The target is the flagellar protein FliJ from Listeriaceae: MHDKDREIDSWNQRLRHVADDQYAKEREIRRQKQLLDEVDFVHNRNNRLFHELGSTWHRDREMAVFLDTQRHEYQRQHFHVVDGMEEEQVRMEREKRALIEKESDYYAARRKVELGGEQV

The starting antibody Fv, with heavy and light chains each numbered sequentially: VH: EVQLVQSGAEVKKPGSSVKVSCKASGGTLINYLVSWVRQAPGQGLEWMGGIHPMYRITNYAQKFQGRVTITADESTSTAYMELSSLRSEDTAVYYCARTGAYTGRGGSWGQGTLVTVSS VL: NFMLTQPHSVSESPGKTVTISCTRSSGSIPYNLFYWYQQRPGSAPTTVIYRRIMRASGVPDRFSGSIDSSSNSASLTISGLKTEDEADYYCQSRDMFTSLSVFGGGTKLTVL

Predicted starting complex, target first:
């Protein structure tokens, strides 16, 4: 076996691992987007409920104040939850981009070996 | 993936009204805020108002209060904007846009509808 | 009532980085939804940044949004400028509770 062929096989193995990591990261990103959609759906249902409750109790001043207070507290908490989830999604997208760059670097290193260049 | 398709260009006389439609294709409007934004020739974007179709709750920019009416038909996934008492300065491209009603997620724009007001 | 102030124009060379500011005249940025739009001549606007800092689908990662609460401003940063980035850019603030909205005056980006 030629040393060149063994080195190319080593780079092919590294490329397979990077491709696997990219695929896993893509699945994570898709799952995160699905979770955000589910949270959005629940959020819209809860705001619908608060709207209906407000309409039902609009003549009861004490109840109306209570419901409005609860609605604002819910909306603040939801804002922060979604903000954190979206920041996590941005982080995952950055990590995916880094894997794409790593793959590009590995292809360049393998090509250098294929053309008779030295190791990476 | 949603597409917002607007009705075609219109030429109107001063004093008349125009009603522009915005249909969601490949999606729905029920959980979204549908906004109407216009752009006069050579000018920036101007927010006119919006609707929450589930409850038919509307909000209008003060400048257009009394002249604009925004409605939605959930069965056809279509929103409408009607602007009355048209003047030459109402000549503009009118856009609809869709975002999450309470989350603000997404943001699709219609292709725009040119409304020309001339005598 | 508040206004959103953007620079009228900015320019920069290909490959460089530009930052477009959007300053709110009053009130706090943290509880407002915030958007950046790109508009090329003769075309409808397209969303670049939604909610506050989230990049819209299909937008290159060289576009990024940020919020600076201390200066009551939002920024759009475009790195690795390309000639195709030449467009008008609008910021928009939307009140989370009332849904009332305001657009900035727009910024013309020239890539020289």
């Amino acid at each position: 076996m030629h040393d060149k062929d063994r080195e190319i096989d080593s780079w092919n193995q590294r490329l397979r691992h990077v491709a696997d990591d990219q695929y896993a990261k893509e699945r994570e990103i898709r799952r995160q987007k699905q979770l955000l959609d589910e949270v959005d759906f629940v959020h819209n249902r809860n705001n619908r409920l608060f709207h209906e409750l407000g309409s039902t109790w609009h003549r009861d001043r004490e109840m109306a104040v209570f419901l409005d207070t609860q609605r604002h507290e819910y909306q603040r908490q939801h804002f922060h939850v979604v903000d954190g989830m979206e920041e996590e999604q941005v982080r995952m997208e950055r990590e995916k981009r880094a894997l794409i760059e790593k793959e590009s670097d590995y292809y360049a290193a393998r090509r250098k070996v294929e053309l008779g260049g030295e190791q990476v | 993936e949603v597409q917002l398709v607007q009705s075609g260009a219109e030429v109107k006389k001063p004093g008349s009204s125009v009603k522009v439609s915005c249909k969601a294709s490949g999606g729905t409007l029920i959980n979204y805020l549908v906004s109407w934004v216009r752009q006069a020739p050579g000018q920036g974007l101007e927010w006119m108002g919006g609707i929450h179709p589930m409850y038919r709750i509307t909000n209008y920019a003060q400048k257009f209060q009394g002249r604009v009416t925004i409605t939605a038909d959930e069965s056809t996934s279509t929103a409408y904007m009607e602007l009355s008492s048209l003047r030459s300065e109402d000549t503009a491209v009118y856009y609809c846009a869709r975002t999450g009603a309470y989350t603000g997620r997404g943001g699709s724009w219609g292709q725009g509808t040119l409304v020309t007001v001339s005598s | 009532n508040f206004m959103l102030t953007q620079p009228h124009s900015v320019s920069e060379s290909p490959g460089k980085t530009v930052t477009i500011s959007c300053t709110r005249s009053s009130g706090s940025i943290p509880y407002n939804l915030f958007y950046w739009y790109q508009q090329r001549p003769g075309s409808a606007p397209t969303t670049v940044i939604y909610r506050r800092i989230m990049r819209a689908s299909g937008v290159p990662d060289r576009f990024s949004g940020s919020i600076d609460s201390s200066s009551n401003s939002a920024s759009l940063t475009i790195s690795g400028l390309k000639t195709e980035d030449e467009a008008d850019y609008y910021c928009q603030s939307r009140d989370m509770f009332t849904s009332l909205s305001v657009f900035g005056g727009g910024t013309k980006l020239t890539v020289l």

All structures and outcomes here are predicted by a model rather than measured, and real binding may differ.

The first variant, light Phe97Trp in CDR-L3, scores about level with the starting design, which remains the template. The starting design has no reliable placement on FliJ. In the variant, the larger indole ring rests against target His72 and Gln75, but brings no clear advantage.

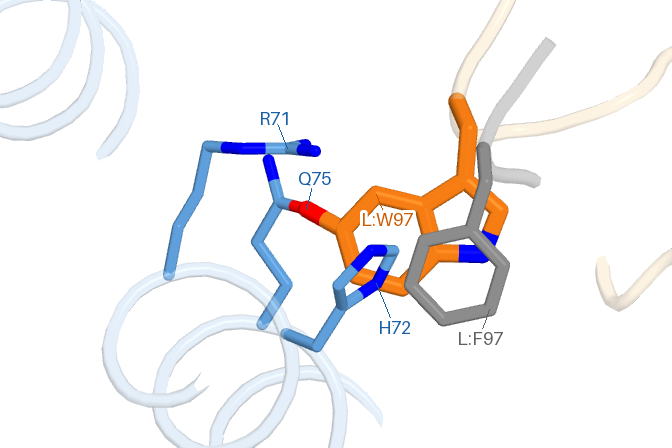
Light Phe97Trp near target Arg71, His72 and Gln75, with the old side chain gray, the new one orange and target residues blue. In every panel, a dashed line is a polar contact in that particular model; the description keeps to bonds found in a majority of the models.

Heavy Ala101Val and light Arg52Glu together score below the template. One adds a branched side chain to CDR-H3 and the other reverses a charge in CDR-L2. Neither design docks convincingly, and the two effects cannot be separated.

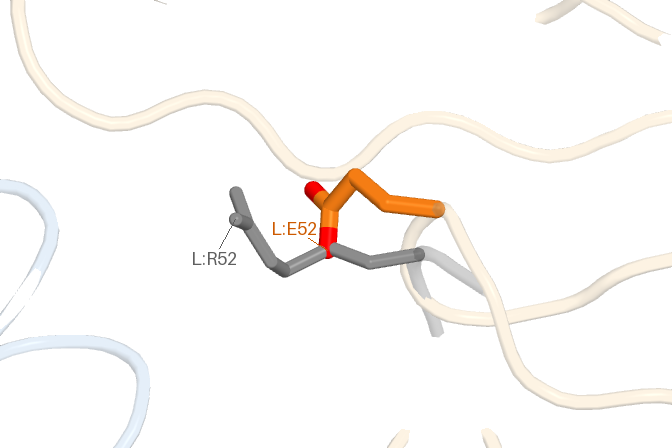
Light Arg52Glu, with no target residue close enough to draw.

Pairing light Pro30Ser with light Arg51Tyr also scores below the template. Serine frees the CDR-L1 backbone from the proline ring, while tyrosine replaces a CDR-L2 charge with an aromatic group. The pose stays uncertain, so no contact explains the loss.

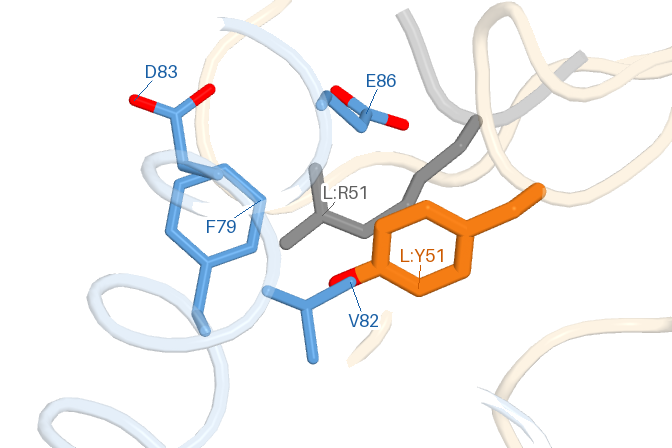
Light Arg51Tyr beside target Phe79, Val82, Asp83 and Glu86.

With light Arg51Lys alone, the design scores below the template. There is no dependable pose to inspect, but lysine keeps the positive charge, so arginine's reach or its flat, hydrogen-bonding guanidinium group may matter here.

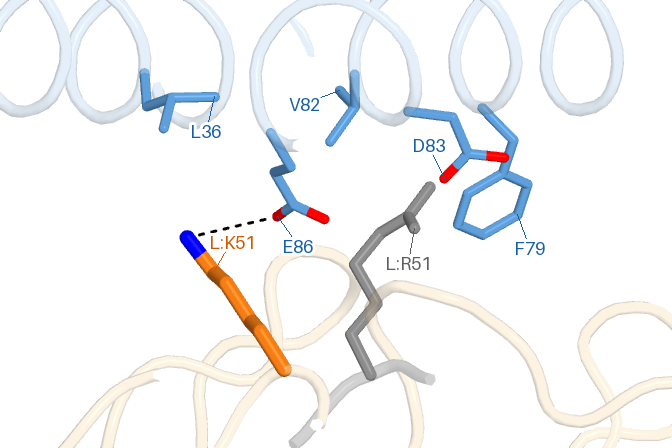
Light Arg51Lys among target Leu36, Phe79, Val82, Asp83 and Glu86.

Light Met96Glu, in CDR-L3, scores below the template. A flexible hydrophobic side chain becomes a carboxylate, which would be costly to bury, though the model is too unsure to show whether it is buried.

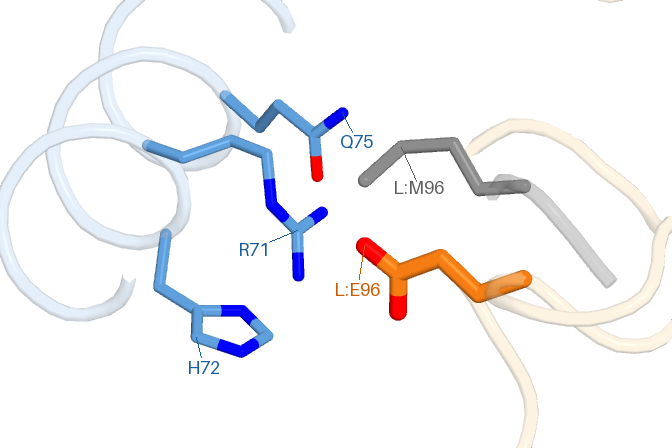
Light Met96Glu near target Arg71, His72 and Gln75.

The light Arg52Ile variant scores below the template too. Its docking is unresolved, but this single change suggests that the position prefers a long, positive side chain to a branched hydrophobic one.

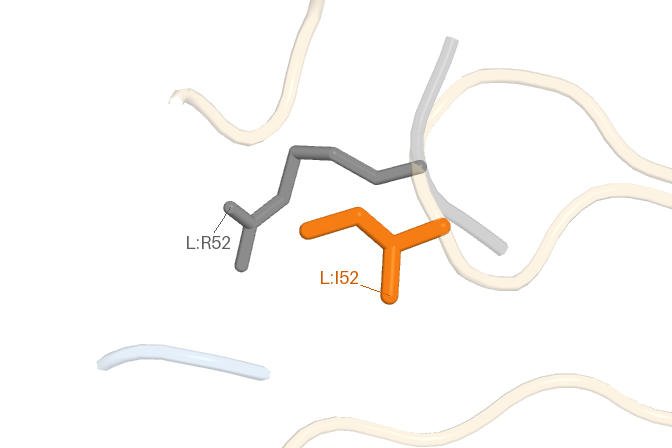
Light Arg52Ile, with no target residue within drawing range.

In CDR-H3, heavy Thr103His scores below the template. A small hydroxyl-bearing side chain gives way to a bulkier imidazole. Size could be the difficulty, although there are no trustworthy contacts to check.

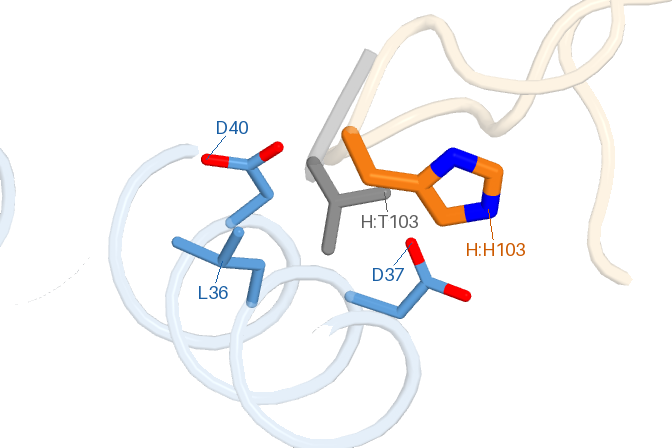
Heavy Thr103His beside target Leu36, Asp37 and Asp40.

One residue earlier, heavy Tyr102Pro scores below the template. Besides removing the aromatic ring, proline takes away the backbone NH and restricts the loop's shape. Those backbone effects may be the cost, but the complex remains poorly defined.

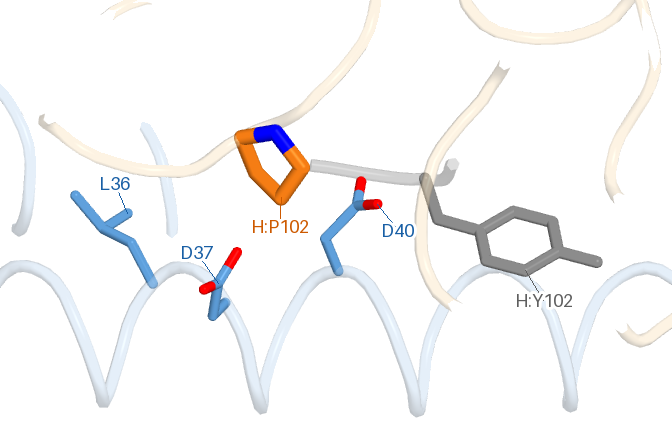
Heavy Tyr102Pro near target Leu36, Asp37 and Asp40.

Heavy Tyr102Asp likewise gives a variant that scores below the template. Aspartate keeps the backbone NH but adds a negative charge, which this loop may tolerate poorly. Again, no settled pose backs up that inference.

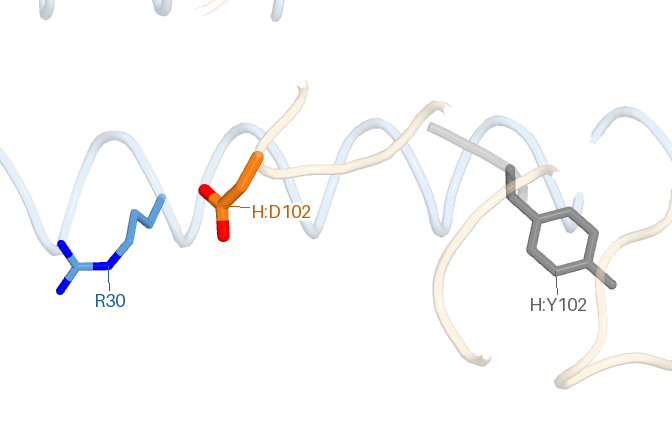
Heavy Tyr102Asp shown with target Arg30.

Back in CDR-L3, light Phe97Leu scores below the template. The placement is too uncertain to reveal a lost contact. Since tryptophan holds level here and leucine does not, a broad aromatic surface seems more useful than hydrophobicity alone.

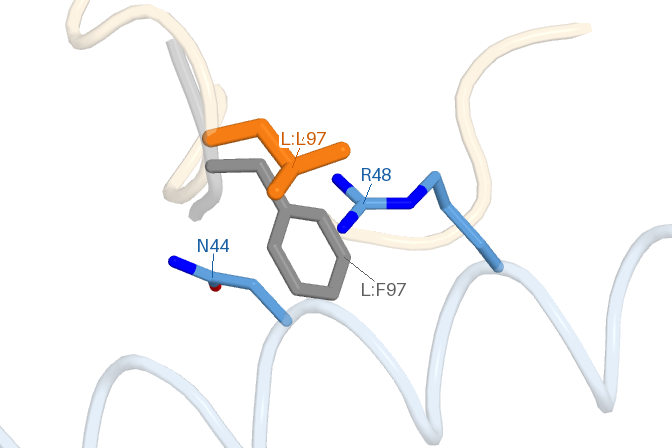
Light Phe97Leu shown with target Asn44 and Arg48.

Light Pro30Arg scores far above the template and takes its place. The Fv now has a credible pose on the FliJ helices, yet the new arginine only grazes target His80, too little to explain so large a gain. An indirect effect on CDR-L1 is plausible. Whether losing proline is enough remains open, since serine here was tried only alongside another change.

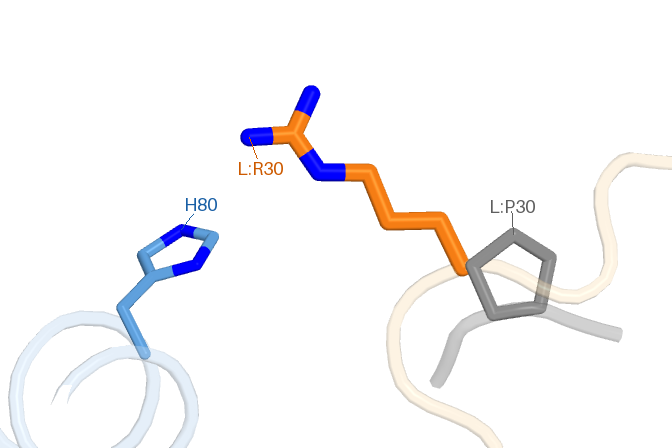
Light Pro30Arg next to target His80.

Combining light Arg51Tyr and light Met54Thr in CDR-L2 gives a variant that scores far below the new template. In the template, light Arg51 lies against target Val82 and forms a salt bridge with target Glu86, on which light Met54 also rests. Tyrosine cannot supply that ion pair, and threonine is much shorter than methionine. The variant no longer docks reliably, and either change could be responsible.

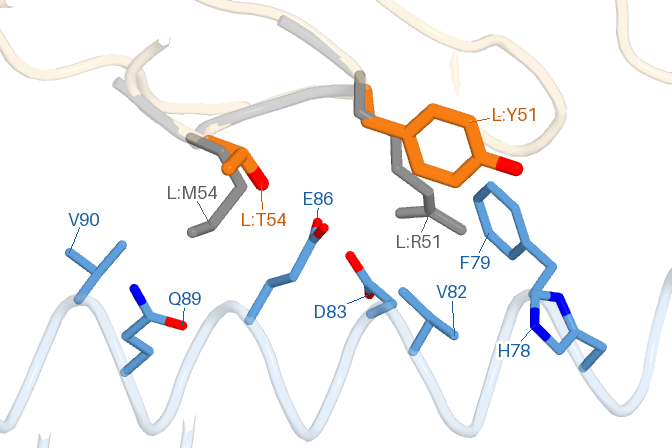
Light Arg51Tyr and Met54Thr with the target stretch from His78 to Val90, including Val82, Asp83 and Glu86.

On its own, light Met54Leu scores far below the template. Leucine still meets target Glu86 and also touches Gln89, so local packing does not explain the drop. The heavy chain shifts, however: heavy Arg105 loses its salt bridge to target Asp40, heavy Tyr55 leaves target His51, and heavy Tyr102 gives up a backbone hydrogen bond to target His43. The backbones of heavy Ala101 and Tyr102 now bond to target Asp40. Perhaps unbranched methionine lets the whole Fv seat in a way that leucine does not.

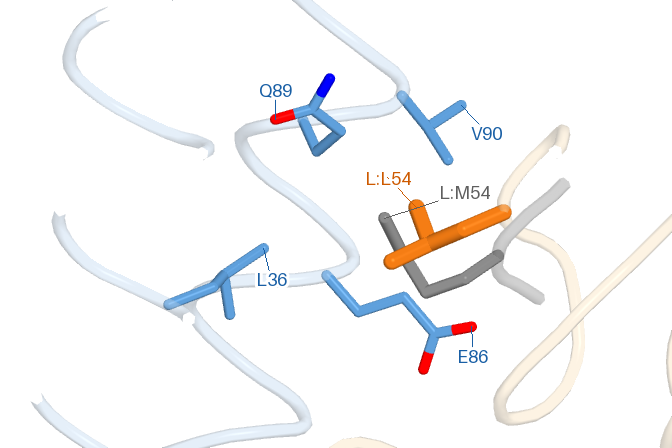
Light Met54Leu with target Leu36, Glu86, Gln89 and Val90.

Heavy Tyr102Ala scores above the template and is carried forward. The tyrosine leans on target Asn47, with its backbone hydrogen-bonded to target His43. Alanine instead sits against His43 and bonds through its backbone to target Asp40. Nearby, heavy Asn31 gains a backbone hydrogen bond to target Asn44, and heavy Met54 moves from target Arg48 onto Phe41 and Asn44. The contact of heavy Tyr55 with target His51 is lost, as is the salt bridge from heavy Arg105 to target Asp40. A small, neutral residue probably lets the heavy loops settle more snugly. That would fit the earlier variants here, since proline lacks the backbone NH and aspartate would face another acid.

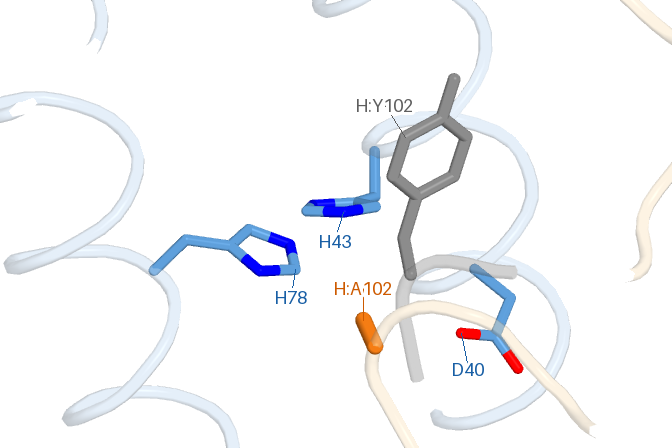
Heavy Tyr102Ala among target Asp40, His43 and His78.

The variant carrying light Arg51Ser and light Arg52Leu scores far below the template. Light Arg51 is by now extensively engaged, with salt bridges to target Asp83 and Glu86, a hydrogen bond to the backbone of Phe79, and packing against Val82 and Glu86. Light Arg52 merely brushes target Phe79 and Asp83. With both charges gone, the pose becomes uncertain. The contacts point to light Arg51 as the greater loss, but this pair does not isolate it.

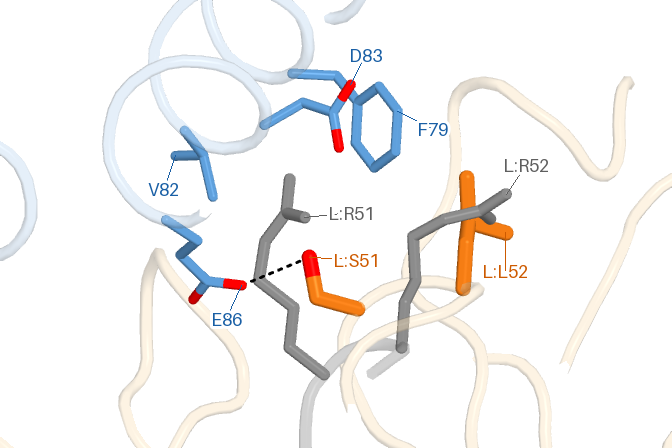
Light Arg51Ser and Arg52Leu beside target Phe79, Val82, Asp83 and Glu86.

Heavy Tyr55Ala with light Ile53Arg scores above the template, and both changes are kept. In CDR-H2, alanine retains the tyrosine's contacts with target Asn47 and Arg48, so the ring appears dispensable. In CDR-L2, the isoleucine has no consistent partner, whereas arginine just reaches target Glu86 and Glu87, where a positive charge should be welcome. Heavy Thr103 gains packing against target Leu36, and heavy Arg56 comes to lie on target Arg48 despite their like charges. Reduced bulk, better charge matching or both could account for the gain.

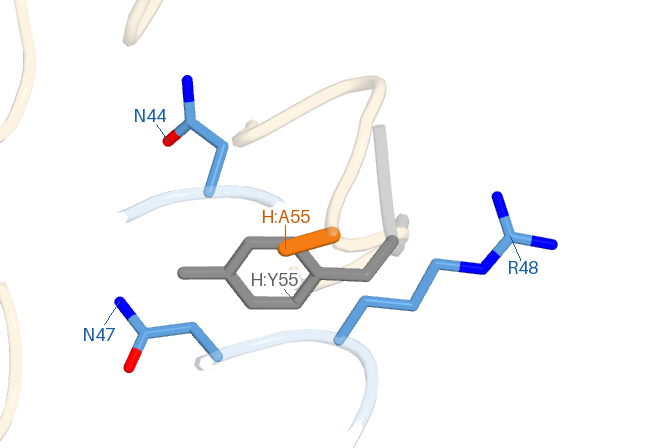
Heavy Tyr55Ala near target Asn44, Asn47 and Arg48.

With heavy Thr103Asp, the design scores below the template. Threonine nestles among target Leu36, Val39 and Asp40, hydrogen-bonding to Asp40 through both backbone and side chain. Aspartate holds no lasting contact, probably because the two carboxylates repel. The neighbouring loops rearrange as well: heavy His52 picks up target Asn44 and heavy Arg56 meets target His51, while heavy Asn31, Met54 and Ala55 lose contacts with target Asn44, Phe41 and Asn47, respectively.

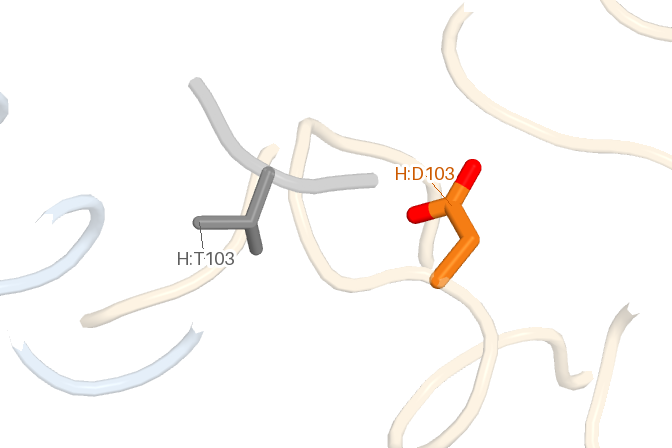
Heavy Thr103Asp, with no target residue near enough to appear.

The best design overall carries light Pro30Arg, light Ile53Arg, heavy Tyr55Ala and heavy Tyr102Ala. It scores far above the start, although the model is only moderately sure of its interface.

Its sequence is: VH: EVQLVQSGAEVKKPGSSVKVSCKASGGTLINYLVSWVRQAPGQGLEWMGGIHPMARITNYAQKFQGRVTITADESTSTAYMELSSLRSEDTAVYYCARTGAATGRGGSWGQGTLVTVSS VL: NFMLTQPHSVSESPGKTVTISCTRSSGSIRYNLFYWYQQRPGSAPTTVIYRRRMRASGVPDRFSGSIDSSSNSASLTISGLKTEDEADYYCQSRDMFTSLSVFGGGTKLTVL

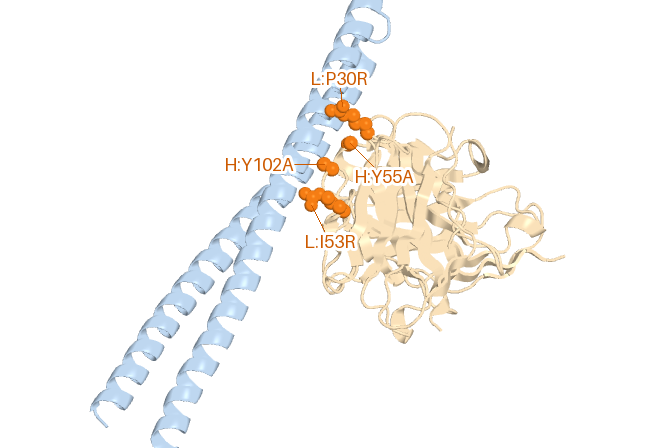
The whole final complex, with the target pale blue, the binder pale orange and the side chains that differ from the start as orange spheres.

On the light chain, the predictions favor positive charge facing the acidic patch at target Asp83 and Glu86. Light Arg51 is central, and even lysine is a poorer choice. Light Arg52 is worth keeping, as is flexible light Met54 against target Glu86 and Val90, where leucine is costly. Light Tyr31, Leu33 and Met96 provide hydrophobic surface around target Phe79, and an acid at light 96 is best avoided. Light 97 prefers an aromatic ring against target His72 and Gln75, and light 30 does much better as arginine than as proline, despite little direct contact.

On the heavy chain, the predictions favor small, uncharged residues close to target Asp40: alanine at heavy 102, with its backbone free to hydrogen-bond, and threonine at heavy 103, offering both a hydroxyl and a methyl group. Acids and bulky rings fare worse at both positions, as does proline at heavy 102. Around them, heavy Arg105 pairs with target Asp37, heavy Asn31 bonds to target Asn44, and hydrophobic heavy Met54 and Ile57 cover target Phe41 and His51. At heavy 55, alanine appears to be enough to meet target Asn47 and Arg48.